# Nanobody variants against ferrous iron transport protein A

The target was ferrous iron transport protein A from Aquificota.

Target sequence: MNLEEVKVGAEVMIQDLIGKEEVLRRVEAMGLRRGRKVEVLQKVGRVILLKLNNSRLAISRDIAKNIFVK

Starting nanobody, numbered sequentially along the chain: QVQLVESGGALVQPGGSLRLSCAASGFLVYSNQMRWYRQAPGKEREWVAGIMRYSSEKKYEDSVKGRFTISRDDARNTVYLQMNSLKPEDTAVYYCAKSNTDGVNEDNLYWGQGTQVTVSS

Here is the predicted structure of the unmutated complex.
């Protein structure tokens, strides 16, 4: 499943990234790469708030569809 | 040694169908994210579709969604791109690619030689 499909409160591990090169570079630059654990904290409109290690970051639902998790 | 060989490109009429093949050696297609890219004359190479490693989860570029299907035959170590409802804008050289290791951008991919698809109006 992709990260946009993950329910609020769930913690998942990033398995891989798929998409256009420019999108993948943006996602990787945020620290969202294979093997990272993320928790979905909130979904507000078109934005998903994530917890990654000791940080929080916001991504669009469209970007989240490029991130595959288990 | 990693090798990717694309085949199946042809000249077709608009609305036609083609099935591209990507025969892989030196690695297992099941254990790697496999992708199709294309490059039209005068344009940059663009991502078309991908299939996840260890699963059958797939993703498509918006303009091909619903028309193209990526698939994998693990026994034959081969990746396919079934292309239906072809349009002149689909004319390009099509490339199969695998990620080198942990990288996800084009700099970390192994590439095949490509196969030409031409859709004439």

All structures and effects described here came from computational predictions of the interface, not from measurements.

## CDR3 and the start of CDR2

The first variant carried N105T in CDR3, where Asn105 rested against the target's Glu21. The mutation was predicted to improve binding and gave the new running best. Thr105 reached Glu21, Leu24 and Arg25 on a target helix, probably because its methyl group suited their nonpolar portions. The binder's Asn100 also gained a backbone hydrogen bond to target Arg34, and its Val104 met target Glu28.

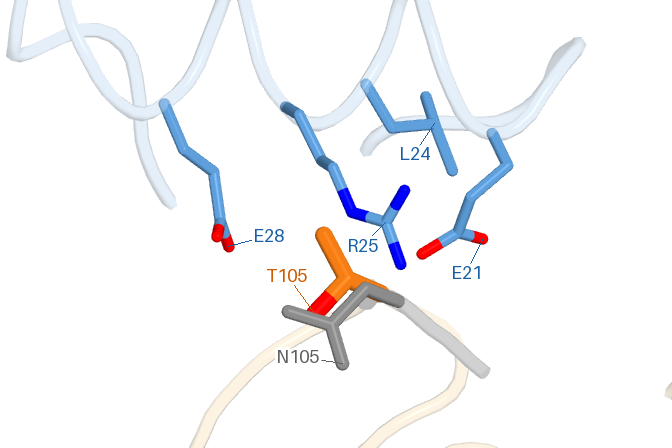
N105T, with the old side chain in gray, the new one in orange, and target Glu21, Leu24, Arg25 and Glu28 in blue. These views use one predicted model apiece and draw its polar contacts as dashes; the text counts only contacts that most of the models share.

G50L added a side chain in CDR2, where Gly50 grazed the target's Ile18. A large predicted loss followed, and glycine stayed. The complex could not be modelled reliably, perhaps because leucine had no room there.

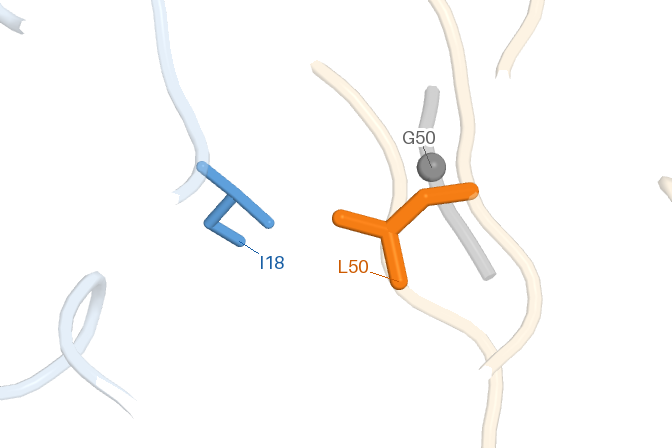
G50L beside target Ile18.

V104Y replaced a CDR3 valine that touched target Leu17, Leu24, Glu28 and Arg34. The prediction hardly moved, so the running best stood. Tyrosine kept Leu17 and a backbone hydrogen bond to Glu28 but traded Leu24 and Arg34 for Asp16, while the binder's Asn100 lost its bond to Arg34. These changes may have balanced out.

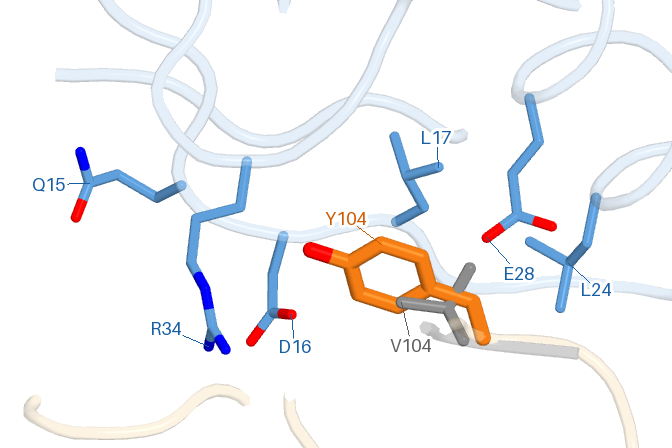
V104Y among target Asp16, Leu17, Leu24, Glu28 and Arg34.

G50F put an aromatic ring at the CDR2 glycine that skimmed target Ile18. By the model, this variant was far less likely to bind, and it was dropped. As with leucine, no dependable arrangement emerged, suggesting that the position could not accept bulk.

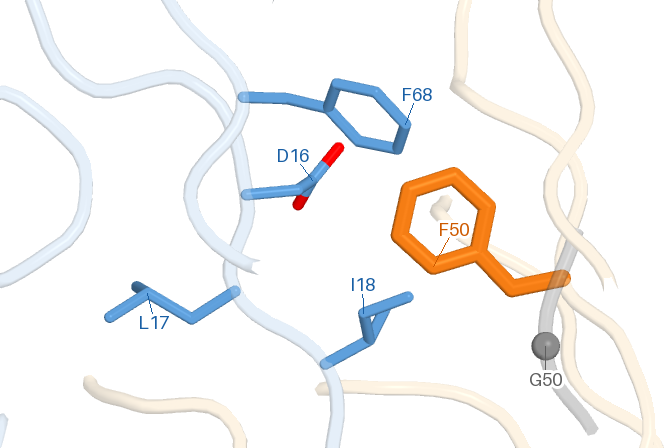
G50F with target Asp16, Leu17, Ile18 and Phe68.

In CDR3, T101Q lengthened a residue that only brushed the target's Arg34. Predicted binding stayed level, and threonine was retained. Gln101 hydrogen-bonded to Arg34 through its backbone, so the longer side chain seemed to add little of its own.

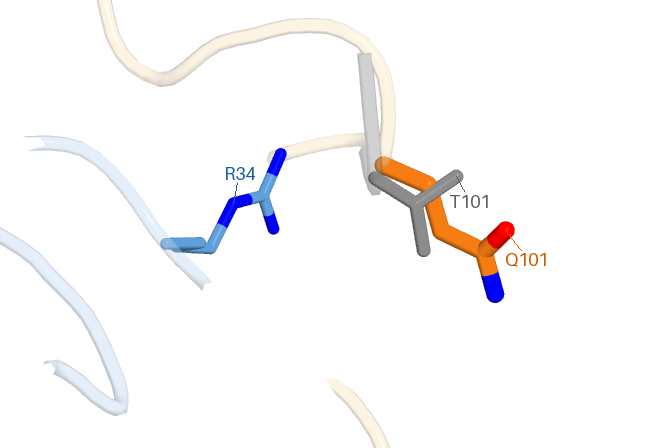
T101Q near target Arg34.

## CDR1 and CDR2 at the target's strands

M52V shortened a CDR2 residue lying against target Asp16, Ile18 and Phe68. The modelled interface improved, and the mutation joined N105T in the running best. Valine kept all three partners, and the backbone of neighboring Arg53 gained a hydrogen bond to target Asp16. A compact, branched side chain may have let the loop settle against the strand.

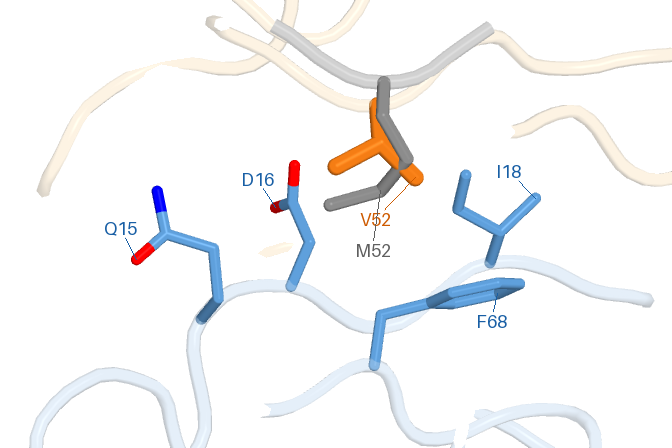
M52V with target Gln15, Asp16, Ile18 and Phe68.

Q33S changed a CDR1 glutamine that touched target Asp16 and Ile18 and hydrogen-bonded to Asp16 and the Leu17 backbone. The result was a large predicted gain, and the running best now held N105T, M52V and Q33S. Serine kept only Asp16, but the binder's Arg35 formed a salt bridge to that aspartate and took over the bond to Leu17. The smaller residue probably made room for the arginine, outweighing the Asp16 contacts lost by binder Val52 and Arg53.

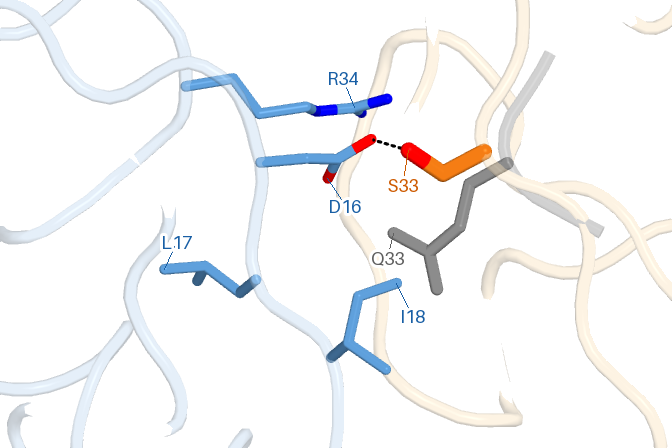
Q33S with target Asp16, Leu17, Ile18 and Arg34.

## CDR3 and CDR2 across the helix, strands and loops

T105N restored asparagine in CDR3, where threonine lay against target Glu21, Leu24 and Arg25. This was predicted to impair binding and was not kept. Asn105 hydrogen-bonded to target Glu28 instead, which apparently did not repay the lost packing on the helix.

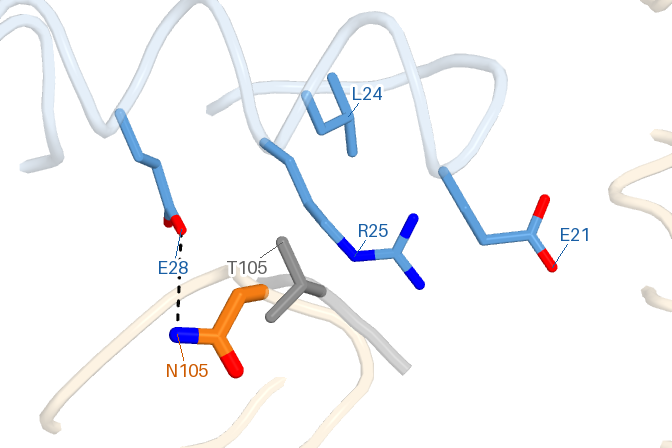
T105N with target Glu21, Leu24, Arg25 and Glu28.

Y54G removed a CDR2 ring that made only glancing contact with target Gln15. The model registered little difference, and the running best was unchanged. Glycine had no lasting partner, and the ring had probably contributed little.

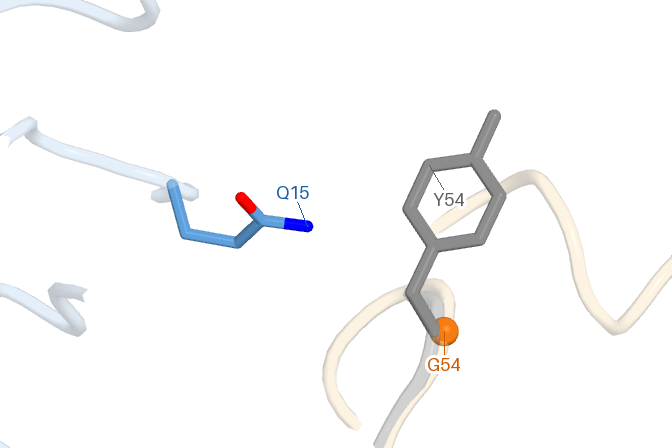
Y54G beside target Gln15.

N100R placed a positive charge at a CDR3 residue whose backbone bonded to target Arg34. The predicted effect was neutral, and asparagine stayed. Arg100 found no stable contact, binder Val104 lost touch with Arg34, and binder Arg35 came near that like charge. The contacts did not explain why this cost so little.

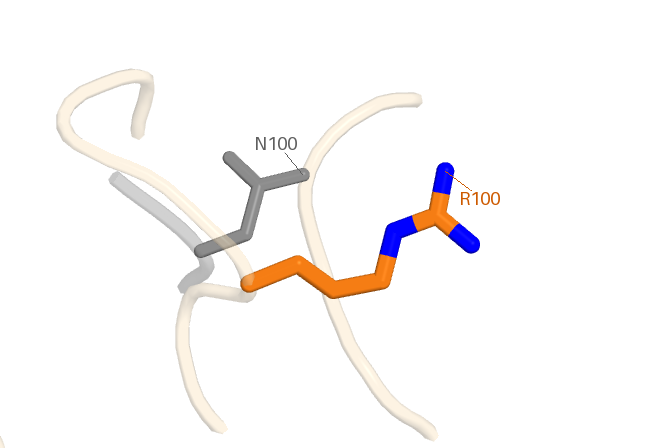
N100R, with no target residue near enough to be drawn.

R53H exchanged a CDR2 arginine that leaned on and hydrogen-bonded to target Gln15, close to the positive charge of target Arg34. The variant was about as likely to bind, by the model, and was not adopted. Histidine kept its backbone bond and packing with Gln15 and added Asp16, while binder Val52 also reached Gln15. Preserving the hold on Gln15 may have been enough.

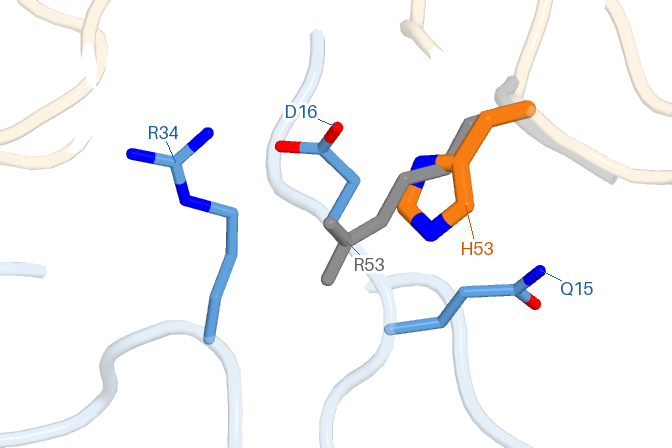
R53H with target Gln15, Asp16 and Arg34.

T105E introduced an acid where the CDR3 threonine met target Glu21, Leu24 and Arg25. The modelled interface deteriorated sharply, so threonine remained. Glu105 made no persistent contact, possibly repelled by the target's Glu21 and Glu28. Farther away, binder Arg35 lost its salt bridge to Asp16 and binder Glu61 its packing against Lys20, although CDR2 regained contacts with Asp16.

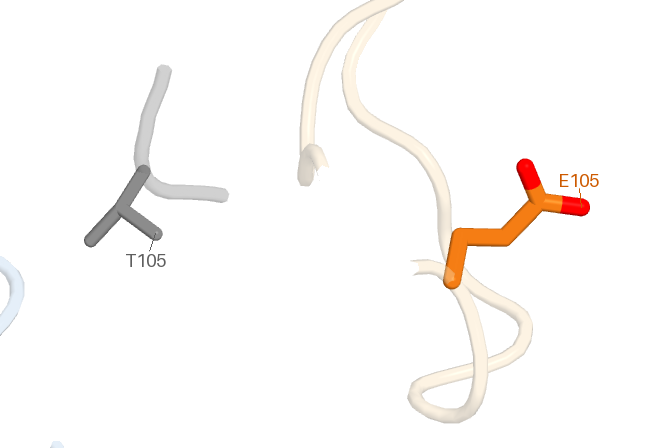
T105E, with the old binder laid onto the new pose and no target residue close enough to be drawn.

E57D shortened a CDR2 acid resting on the target's Phe68. There was no appreciable predicted gain or loss, and glutamate was retained. Aspartate kept Phe68 and added a hydrogen bond to the backbone of target Met1, perhaps worth little at a chain end.

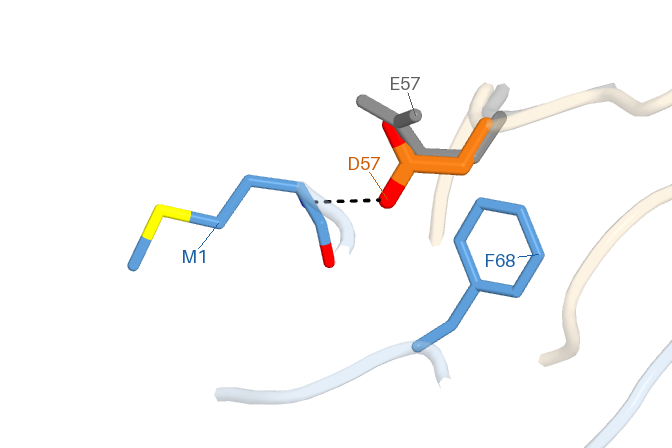
E57D with target Met1 and Phe68.

## Around target Asp16, Glu21 and Arg34

S33M enlarged the CDR1 serine that touched and hydrogen-bonded to target Asp16. It was predicted to impair binding severely and was discarded. Methionine lay against Asp16 and Ile18 without that bond. Elsewhere, binder Arg53 lost its bond to the Gln15 backbone, Ser99 its bond to Arg34, and Val104 its packing against Glu28. Together with the glutamine result, this suggested that a long side chain here disturbed its neighbors.

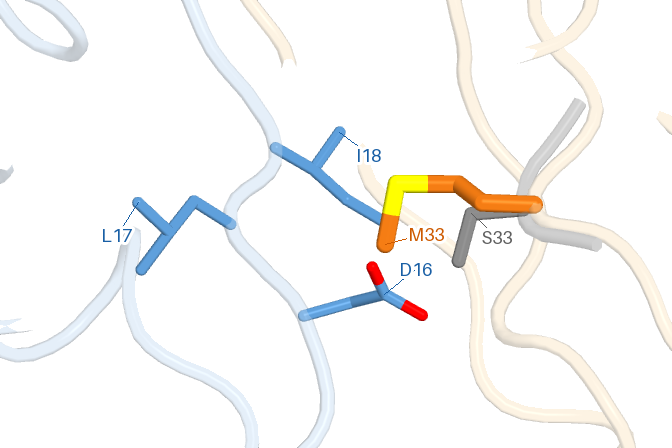
S33M with target Asp16, Leu17 and Ile18.

E106N neutralized a CDR3 glutamate that sat against the similarly charged target Glu21 and bonded to it through the binder backbone. The modelled interface held steady, as did the running best. Asparagine preserved both the bond and the packing, so the repulsion had probably been mild.

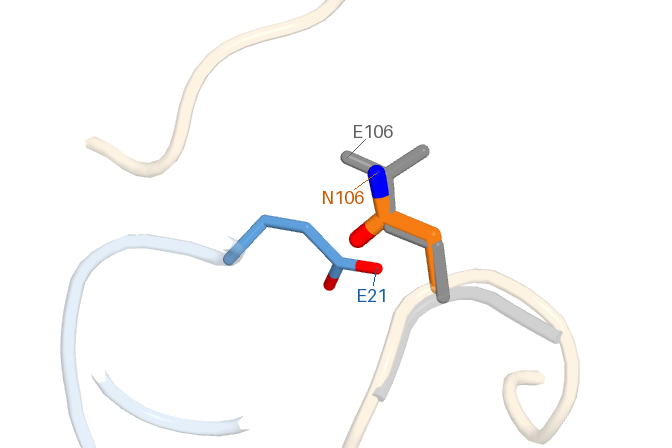
E106N beside target Glu21.

R35A truncated the CDR1 arginine that paired with target Asp16, bonded to the Leu17 backbone and touched Ile18. The predicted loss was large, and arginine stayed. Alanine held none of these contacts, and the binder's Ser33, Lys59 and Glu61 lost packing against Asp16, Phe68 and Lys20, respectively. Arg35 appeared to anchor much of the interface.

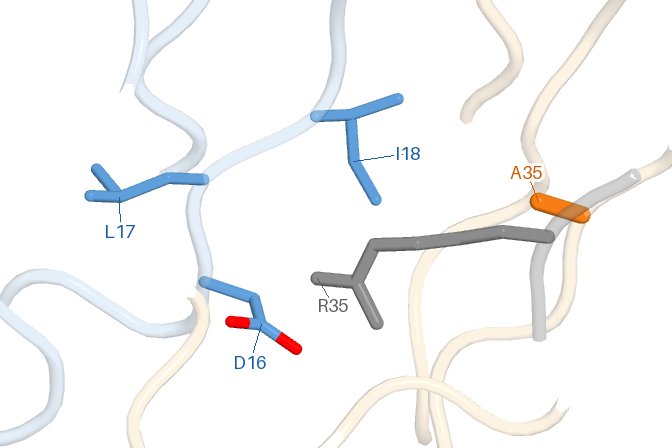
R35A with target Asp16, Leu17 and Ile18.

S99E put a negative charge on a CDR3 serine that hydrogen-bonded to target Arg34. The model made this variant much less likely to bind, and it was set aside. Glu99 formed a salt bridge with Arg34 but also approached target Asp16, which lost its own bridge to binder Arg35. The binder's Val104 lost contacts too. The new charge pair likely came at the expense of a more valuable one.

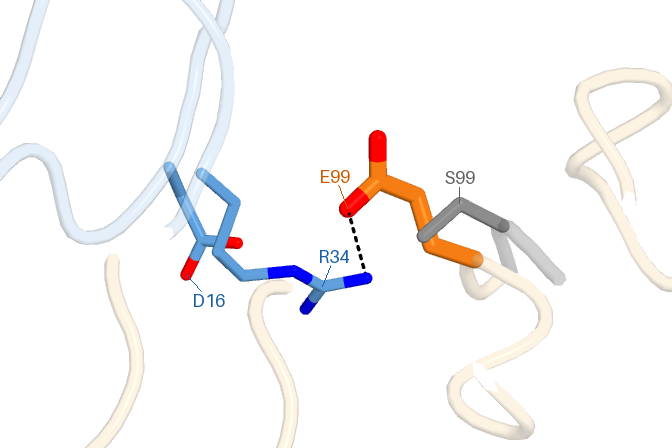
S99E with target Asp16 and Arg34.

R53T substituted a short, branched residue for the CDR2 arginine that held target Gln15 near Arg34. The modelled interface deteriorated, and the mutation was not carried forward. Thr53 shifted its packing and backbone bond to target Asp16, against which binder Ser33 no longer rested. Since histidine had kept Gln15 and was tolerated, losing that partner was a plausible cause.

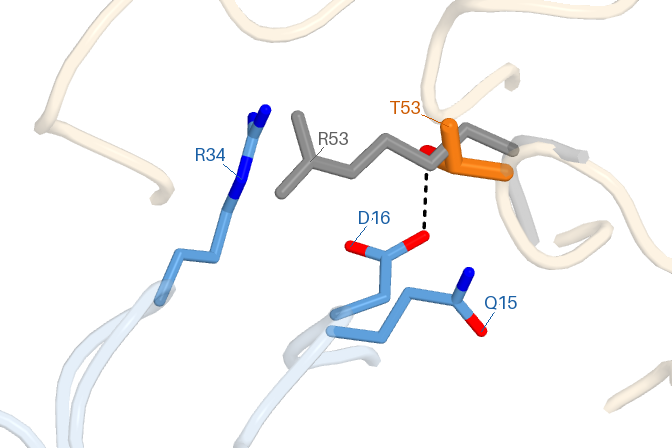
R53T with target Gln15, Asp16 and Arg34.

## The whole interface

The best design overall combined Q33S, M52V and N105T. It showed a large predicted gain over the start, and its interface was modelled with confidence.

Final sequence: QVQLVESGGALVQPGGSLRLSCAASGFLVYSNSMRWYRQAPGKEREWVAGIVRYSSEKKYEDSVKGRFTISRDDARNTVYLQMNSLKPEDTAVYYCAKSNTDGVTEDNLYWGQGTQVTVSS

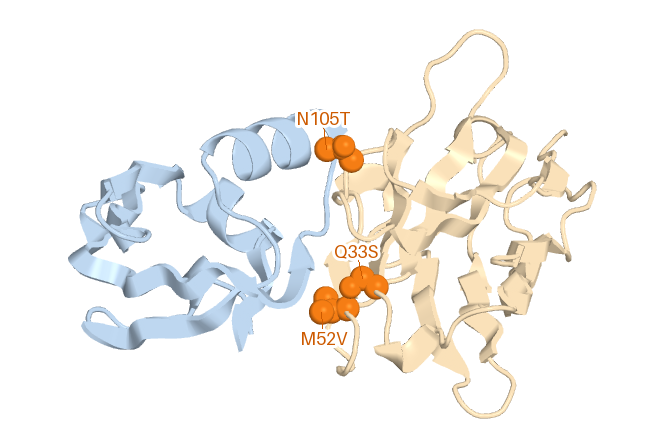
The final complex, with the target in pale blue, the binder in pale orange and the side chains that differ from the start as orange spheres.

The predictions favored a binder centered on the target's Asp16, Leu17 and Ile18. Binder Arg35 supplied a salt bridge and a bond to the target backbone, best accompanied by a small polar serine at 33 and a compact valine at 52. Binder Trp47 covered target Ile18 through Lys20, and Lys59 and Glu61 extended the interface, although these three were never varied.

On the target helix, the model preferred threonine at binder position 105, with valine or tyrosine at 104. It also favored serine at 99 facing target Arg34, and arginine or histidine at 53 holding target Gln15. Positions 54, 57, 100, 101 and 106 each tolerated the one mutation tried.

The predictions argued against bulk at binder position 50, long side chains at 33, acids at 99 or 105, asparagine at 105, threonine at 53 and removal of Arg35. An added hydrogen bond or salt bridge did not by itself ensure better predicted binding, especially when existing contacts were displaced.